# A nanobody against the chemotaxis protein CheY

The surface that the nanobody covered on bacterial CheY had two parts. One was a helical face bearing a tryptophan, a methionine and small nonpolar side chains. Beside it lay a more polar stretch of loops and helix, with both acidic and basic residues.

Target sequence: MPINKVLVVDDSPTELANIESIVSDAGCLVLTATNGQEALTKAKTEKPDLIFLDIVMPDQDGFSTCRELAGDTDTKNIPVVFVTSKNQKADRVWAQMQGAKGYITKPYSSNEIIDQIKSFQ

Starting nanobody: QVKLEESGGGLVQAGGSLRLSCAASERSVIKYLMAWFRQAPGAEREFVAVITGNGGSKYYADSVKGRFTISRDNAKVTVYLQMNNLKREDTAVYFCAVSKRDSGPTEPEYYDYWGQGTQVTVSS

Computed backbone of the complex, before any changes:
């Protein structure tokens, strides 16, 4: 299944702009969200092929957002890859338990994002 | 506003078992993370175990993995810690905690509400 539409989620405008640029340059249509609730809404309405998701966000954090996506029949098949500053072993294990299909720590290279997109092709 | 009350602590011989309970005062807690931390004299508070609101995910510190089991009963708004094969190094005050956020399941700074603790003492 080709990855054509990608949702990127981060509450930081700088971080959001950076990953948006990389994904757009990779040839994908990019949707953005700045919080977990917006991400849940757009995942249901826009049906992206892949979600890049930050963990630390105000109100609805990324782990709980990922768990809700995985528990909803409308979104449970959309792969979620965390892109986050949290880098402990426990964070990676917890991410996997919430249903994440990938985990990229900040700072990241463009190739890490591109390789993740390719891995779901 | 949320109050947490631990119980079930006490003195136990090495190799023995205890079951800790933590009851929450508000039903809103049933959707949040609940965790156990512990603090030995002169040490910093350390993570023991965490469980999601629906009980679907559990995570344990390496030092207790295989010996301790976290569980919850949302009808009673209570989290439990079954502690088996206790060792002298398990001696500590055990704290129940609740986090509205999932961002740091093992990190105390992410937990919003804390109990006053219950003493567990493991003798030889």
């Amino acid at each position: 299944m080709p990855i054509n539409k990608v949702l990127v989620v981060d509450d930081s405008p700088t971080e959001l702009a950076n990953i948006e640029s990389i994904v757009s340059d990779a040839g994908c249509l990019v949707l953005t969200a700045t919080n977990g609730q917006e991400a849940l809404t757009k995942a249901k309405t826009e049906k992206p092929d892949l979600i890049f998701l930050d963990i630390v966000m105000p109100d609805q954090d990324g782990f709980s957002t990922c768990r809700e996506l995985a528990g909803d029949t409308d979104t449970k098949n959309i792969p979620v890859v965390f892109v986050t500053s949290k880098n402990q072993k426990a964070d990676r294990v917890w991410a996997q338990m919430q249903g994440a299909k990938g985990y990229i720590t900040k700072p990241y290279s463009s190739n890490e994002i591109i390789d993740q997109i390719k891995s779901f092709q | 506003q949320v109050k947490l009350e631990e119980s079930g602590g006490g003195l136990v011989q090495a190799g023995g078992s205890l079951r800790l309970s933590c009851a929450a005062s508000e039903r809103s807690v049933i959707k949040y993370l609940m965790a156990w931390f512990r603090q030995a004299p002169g040490a910093e508070r350390e993570f023991v175990a965490v469980i999601t609101g629906n009980g679907g995910s559990k995570y344990y510190a390496d030092s207790v993995k295989g010996r301790f089991t976290i569980s919850r009963d949302n009808a009673k708004v209570t989290v439990y810690l079954q502690m088996n094969n206790l060792k002298r190094e398990d001696t500590a005050v055990y704290f129940c905690a609740v986090s509205k956020r999932d961002s740091g399941p093992t990190e105390p700074e992410y937990y919003d509400y804390w109990g006053q603790g219950t003493q567990v003492t493991v003798s030889s």

Residues are numbered sequentially along each chain, not by an antibody scheme. All structures and binding outcomes here were computed from models of the complex, and none was measured.

At the start, binder L33 in CDR1 and V50, T52, S57 and Y59 in CDR2 gathered around target W94, as did P105 in CDR3. The CDR3 loop also formed salt bridges, from binder D102 to target R67 and from binder E107 to target K86. Each mutant was made from, and compared with, the best design so far, called the reference.

## Polar contacts of CDR2 and CDR3

For the change S57D in CDR2, predicted binding suffered badly. The binder's serine had rested against target W94 and hydrogen-bonded to Q98, whereas the aspartate kept neither contact and lay against M97. Binder T52 also lost touch with target R67. A carboxylate is costly to strip of water, and this largely nonpolar spot probably offered little in return. The starting design remained the reference.

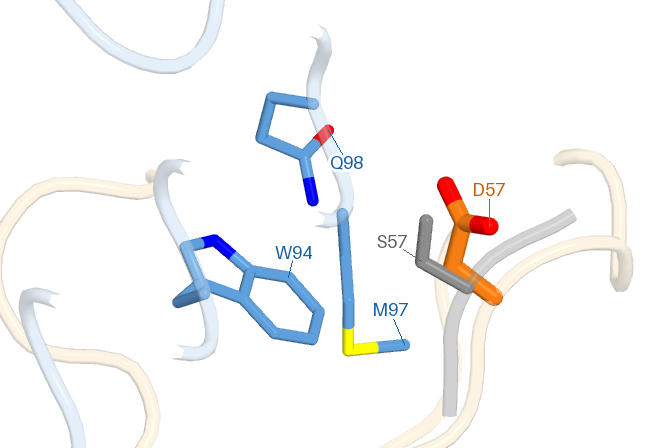
S57D near target W94, M97 and Q98, with the old side chain in gray, the new one in orange and target residues in blue. Each close-up shows one of several predicted models, with close polar atoms joined by dashes; the description keeps to bonds found in a majority of the models.

According to the model, D102E in CDR3 likely had little effect on binding. The binder's aspartate had paired with target R67, hydrogen-bonded to W94 and touched F63, while its backbone bonded to D61 despite the like charges. The longer glutamate kept this arrangement and reached S64, but gave up the bond to W94, and binder T52 again lost target R67. Keeping the salt bridge may have been what mattered most. The change was not adopted.

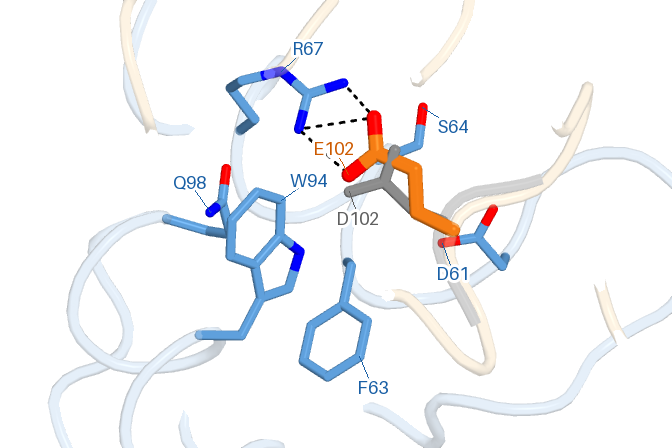
D102E among target D61, F63, S64, R67, W94 and Q98.

Mutant S103A, also in CDR3, left predicted affinity about level. The binder's serine had bonded to target K86 through its backbone, which alanine could do equally well. The alanine also touched target D61 and made a backbone hydrogen bond to it, while binder D102 lost its bond to W94. The hydroxyl appeared dispensable, but removing it brought no advantage, and serine stayed.

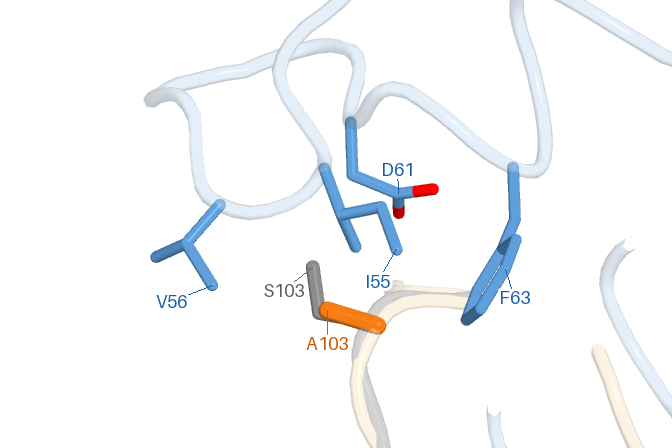
S103A beside target I55, V56, D61 and F63.

## The patch around target W94

With L33A in CDR1, modelled binding came out far weaker than for the reference. The binder's leucine had packed against the indole ring of target W94. The mutant could not be placed reliably on the target, so its contacts were unknown. Alanine is three carbons smaller and plausibly left a gap beside the ring. Leucine was retained.

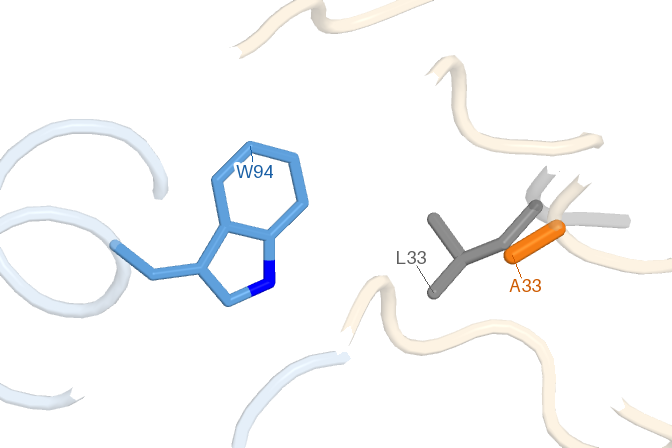
L33A next to target W94.

As for S57I, predicted binding was essentially unaffected. Isoleucine gave up the serine's hydrogen bond to target Q98 but lay against R67, W94, M97 and Q98, so added packing may have offset the loss. Taken with S57D, this suggested that the hydrogen bond was replaceable and that the aspartate's charge had been the trouble. The reference kept its serine.

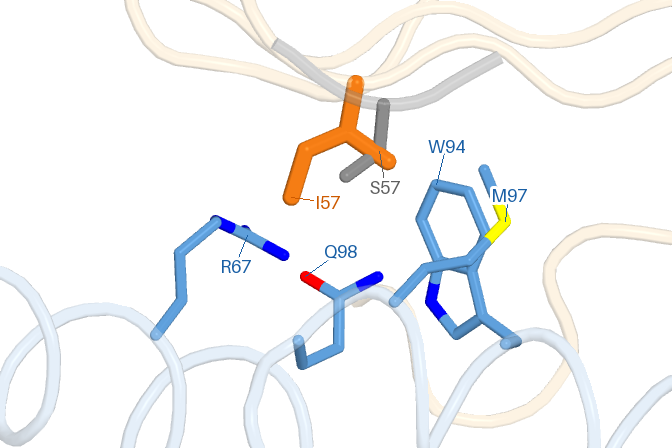
S57I with target R67, W94, M97 and Q98.

The model indicated that Y59R in CDR2 likely diminished binding severely. The binder's tyrosine had lain across target A90, V93, W94 and M97, a nonpolar surface well suited to a flat ring. No dependable arrangement of the complex emerged with arginine. A flexible, charged side chain was presumably a poor substitute there, and the change was dropped.

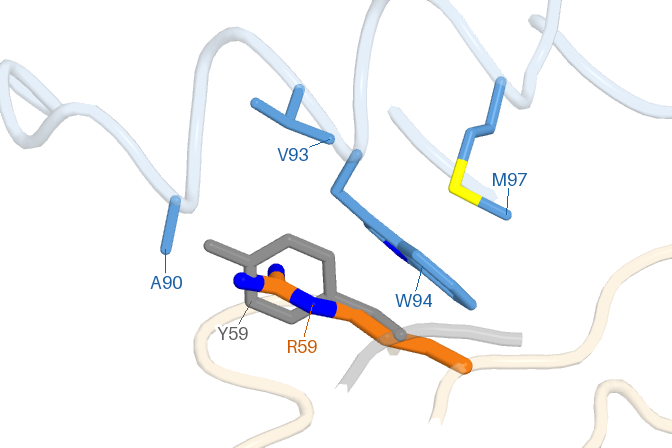
Y59R at target A90, V93, W94 and M97.

Mutant Y59W sent predicted affinity sharply down. Tryptophan kept an aromatic ring at this binder position, yet the model could not settle on how the complex fitted together. Aromatic character alone was evidently not enough. The fused rings may have been too bulky for the space that tyrosine filled, and they also lacked its hydroxyl.

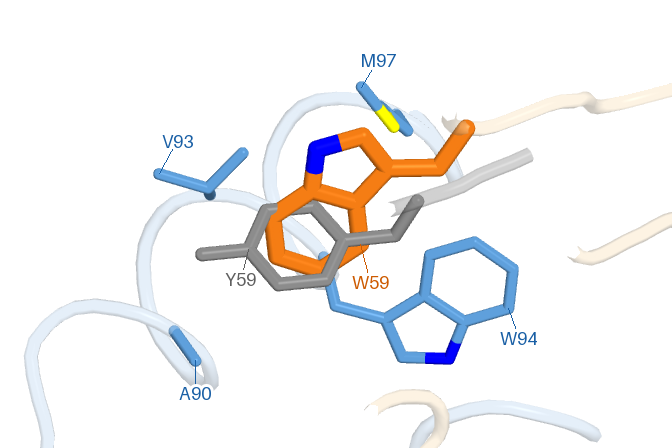
Y59W at target A90, V93, W94 and M97.

With Y59I, computed binding was again much weaker than for the reference, and the binder's placement was uncertain. Isoleucine is hydrophobic, but it is short and branched, and probably could not span the target from A90 to M97 as tyrosine had. Position 59 seemed to need a particular shape, and the reference stayed as it was.

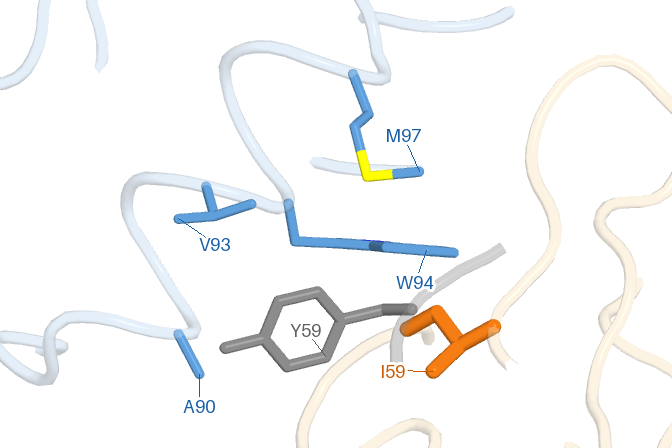
Y59I at target A90, V93, W94 and M97.

## CDR3 and the charged side of the site

In the case of Y110W, predicted binding held about steady. The binder's tyrosine had only grazed target V56 and K86, and the larger tryptophan settled against V56. This peripheral position had room for a bigger ring, but the firmer contact gave no clear benefit and was not carried forward.

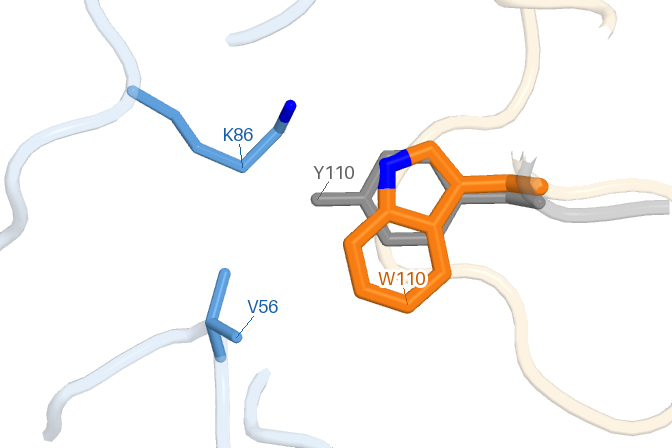
Y110W near target V56 and K86.

Going by the model, D102R likely weakened binding a great deal. Reversing the binder's charge removed the partner of target R67 and would have put two positive groups close together. Any attraction to nearby target D61 apparently did not compensate. This remained an inference, because the mutant gave no trustworthy structure of the complex.

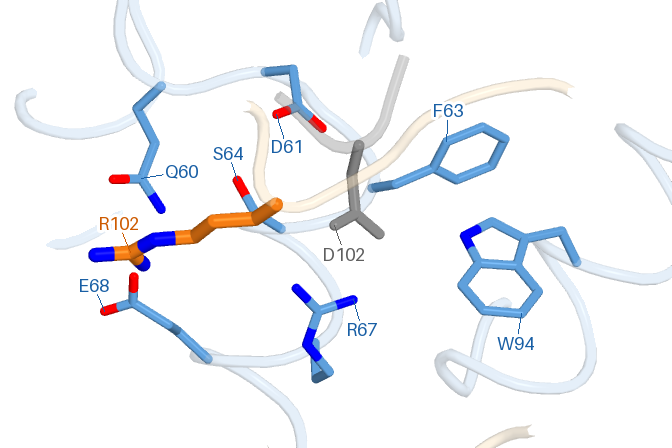
D102R laid onto the earlier design's pose, near target D61, F63, S64, R67, E68 and W94.

Mutant D102N also brought a steep fall in predicted affinity, with no reliable placement on the target. Asparagine is nearly the size of aspartate and can still form hydrogen bonds, but it is neutral. Since glutamate had been tolerated, the simplest reading was that binder position 102 needed a negative charge to pair with target R67, even with D61 close by. Aspartate stayed.

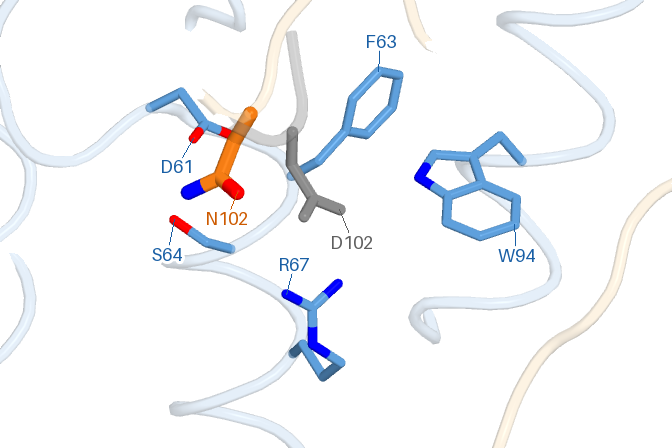
D102N laid onto the earlier design's pose, near target D61, F63, S64, R67 and W94.

## CDR2 and the rim of the interface

With Y59F, modelled binding came out weaker than for the reference, though the loss was smaller than for the other changes at this position. The binder's phenylalanine touched target A90, V93, W94 and M97, just as tyrosine had. The shared ring probably preserved the fit. The contacts did not explain why losing the hydroxyl hurt, and tyrosine was kept.

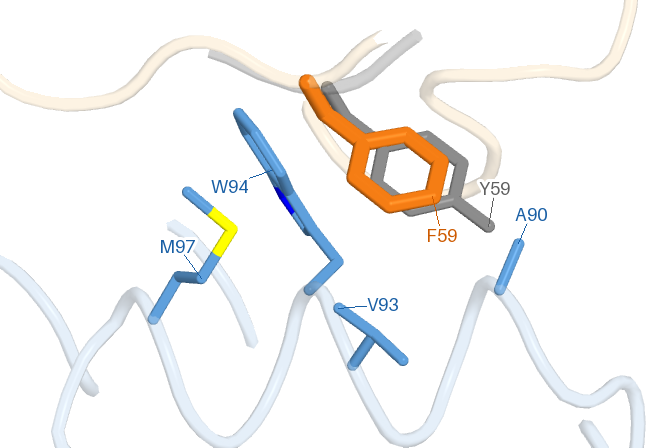
Y59F against target A90, V93, W94 and M97.

For G56D in CDR2, predicted binding scarcely moved. Neither the binder's glycine nor the aspartate made lasting contact with CheY. The charge that had been so costly at neighboring position 57 was tolerated here, probably because it could stay in water. The change was set aside.

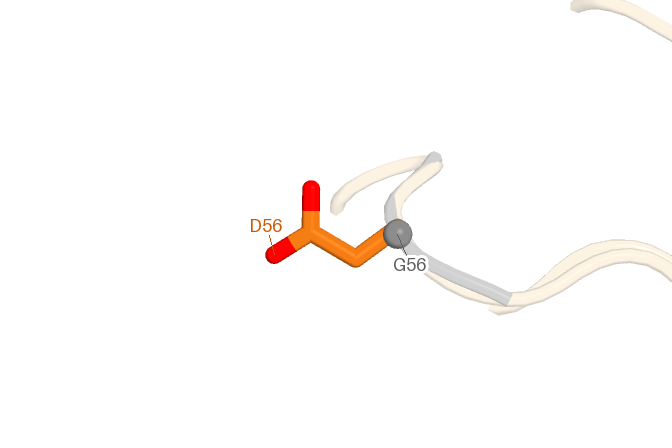
G56D, with no target residue close enough to be drawn.

From what the model showed, Y110L in CDR3 likely reduced binding. Leucine lost the tyrosine's light contacts with target V56 and K86, although binder S103 gained one with D61. Because tryptophan had been tolerated, a large aromatic side chain may have helped to reach the target or to support the loop. The starting design was still the reference.

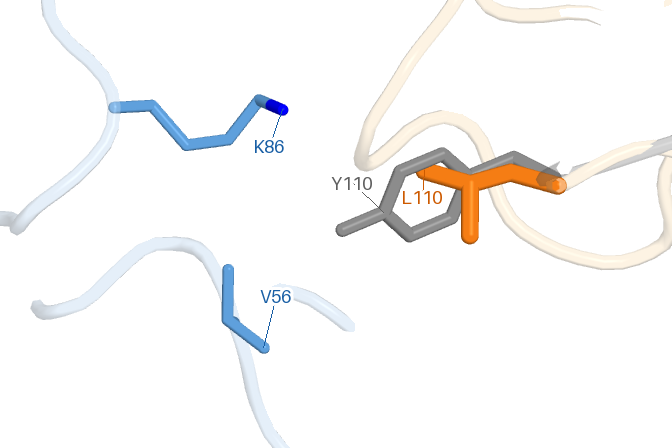
Y110L near target V56 and K86.

## CDR3 along the target loop at D61

Mutant R101N raised predicted affinity. The binder's arginine had only brushed target D61, forming no salt bridge despite their opposite charges. Asparagine packed against D61 and hydrogen-bonded to the backbone of target M57 and D59, while binder S103 gained contact with V56. A short amide suits exposed backbone groups, and it probably seated CDR3 more closely than the long arginine had. This mutant became the reference.

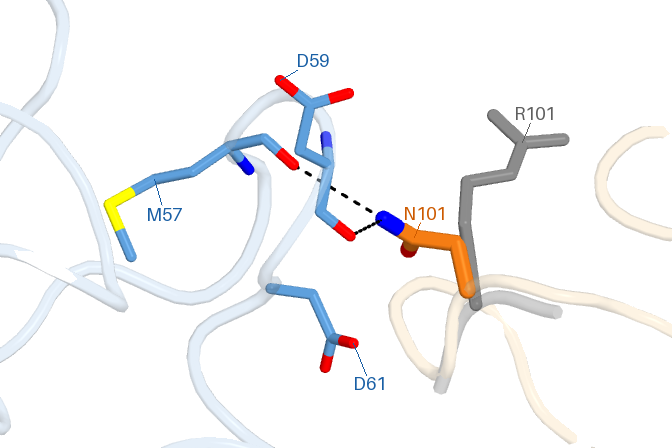
R101N beside target M57, D59 and D61.

With D102E made on top of R101N, computed binding came out stronger than for the new reference. The binder's aspartate had here touched target F63 and S64, whereas the glutamate packed against D61. Both kept the salt bridge to R67 and the backbone bond to D61, and both sat near D61's like charge.

The same change had made little difference in the starting design, so its benefit seemed to depend on N101. The asparagine may have positioned the loop to suit a longer acid, though the contacts did not establish this. The change was kept.

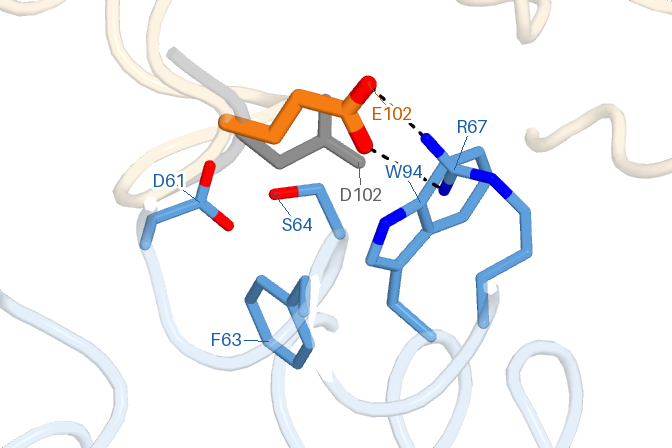
D102E among target D61, F63, S64, R67 and W94.

## What CheY asks of a binder

The best design carried R101N and D102E. It was predicted to bind far better than the start, and its interface was modelled with confidence.

Final nanobody: QVKLEESGGGLVQAGGSLRLSCAASERSVIKYLMAWFRQAPGAEREFVAVITGNGGSKYYADSVKGRFTISRDNAKVTVYLQMNNLKREDTAVYFCAVSKNESGPTEPEYYDYWGQGTQVTVSS

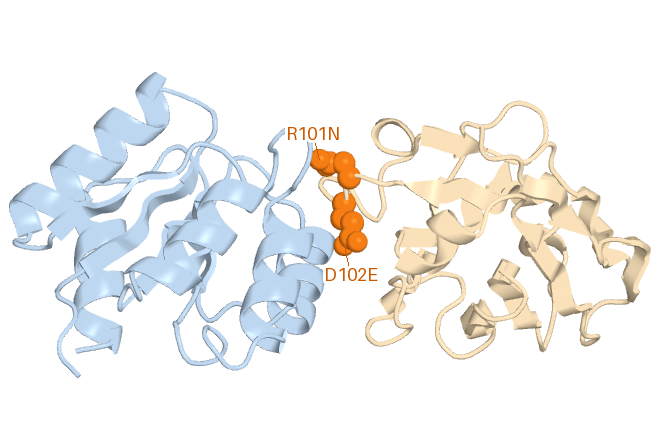
The whole final complex, with the target in pale blue, the binder in pale orange and the changed side chains at 101 and 102 as orange spheres.

The predictions favored close packing around target W94, with a full-sized nonpolar side chain at binder position 33 and tyrosine specifically at 59. Position 57 accepted serine or isoleucine. Binder V50, T52 and P105 completed this patch, and E107 paired with target K86, but none of these four was varied.

On the polar side, they favored asparagine at binder position 101 to bond with the target's loop backbone, and an acid at 102 facing target R67, preferably glutamate once N101 was present. Position 110 did best with a large aromatic ring, while 56 and 103 tolerated the single changes tried. The predictions argued against shrinking L33, replacing Y59, placing an acid at 57, putting leucine at 110, and neutralizing or reversing the charge at 102.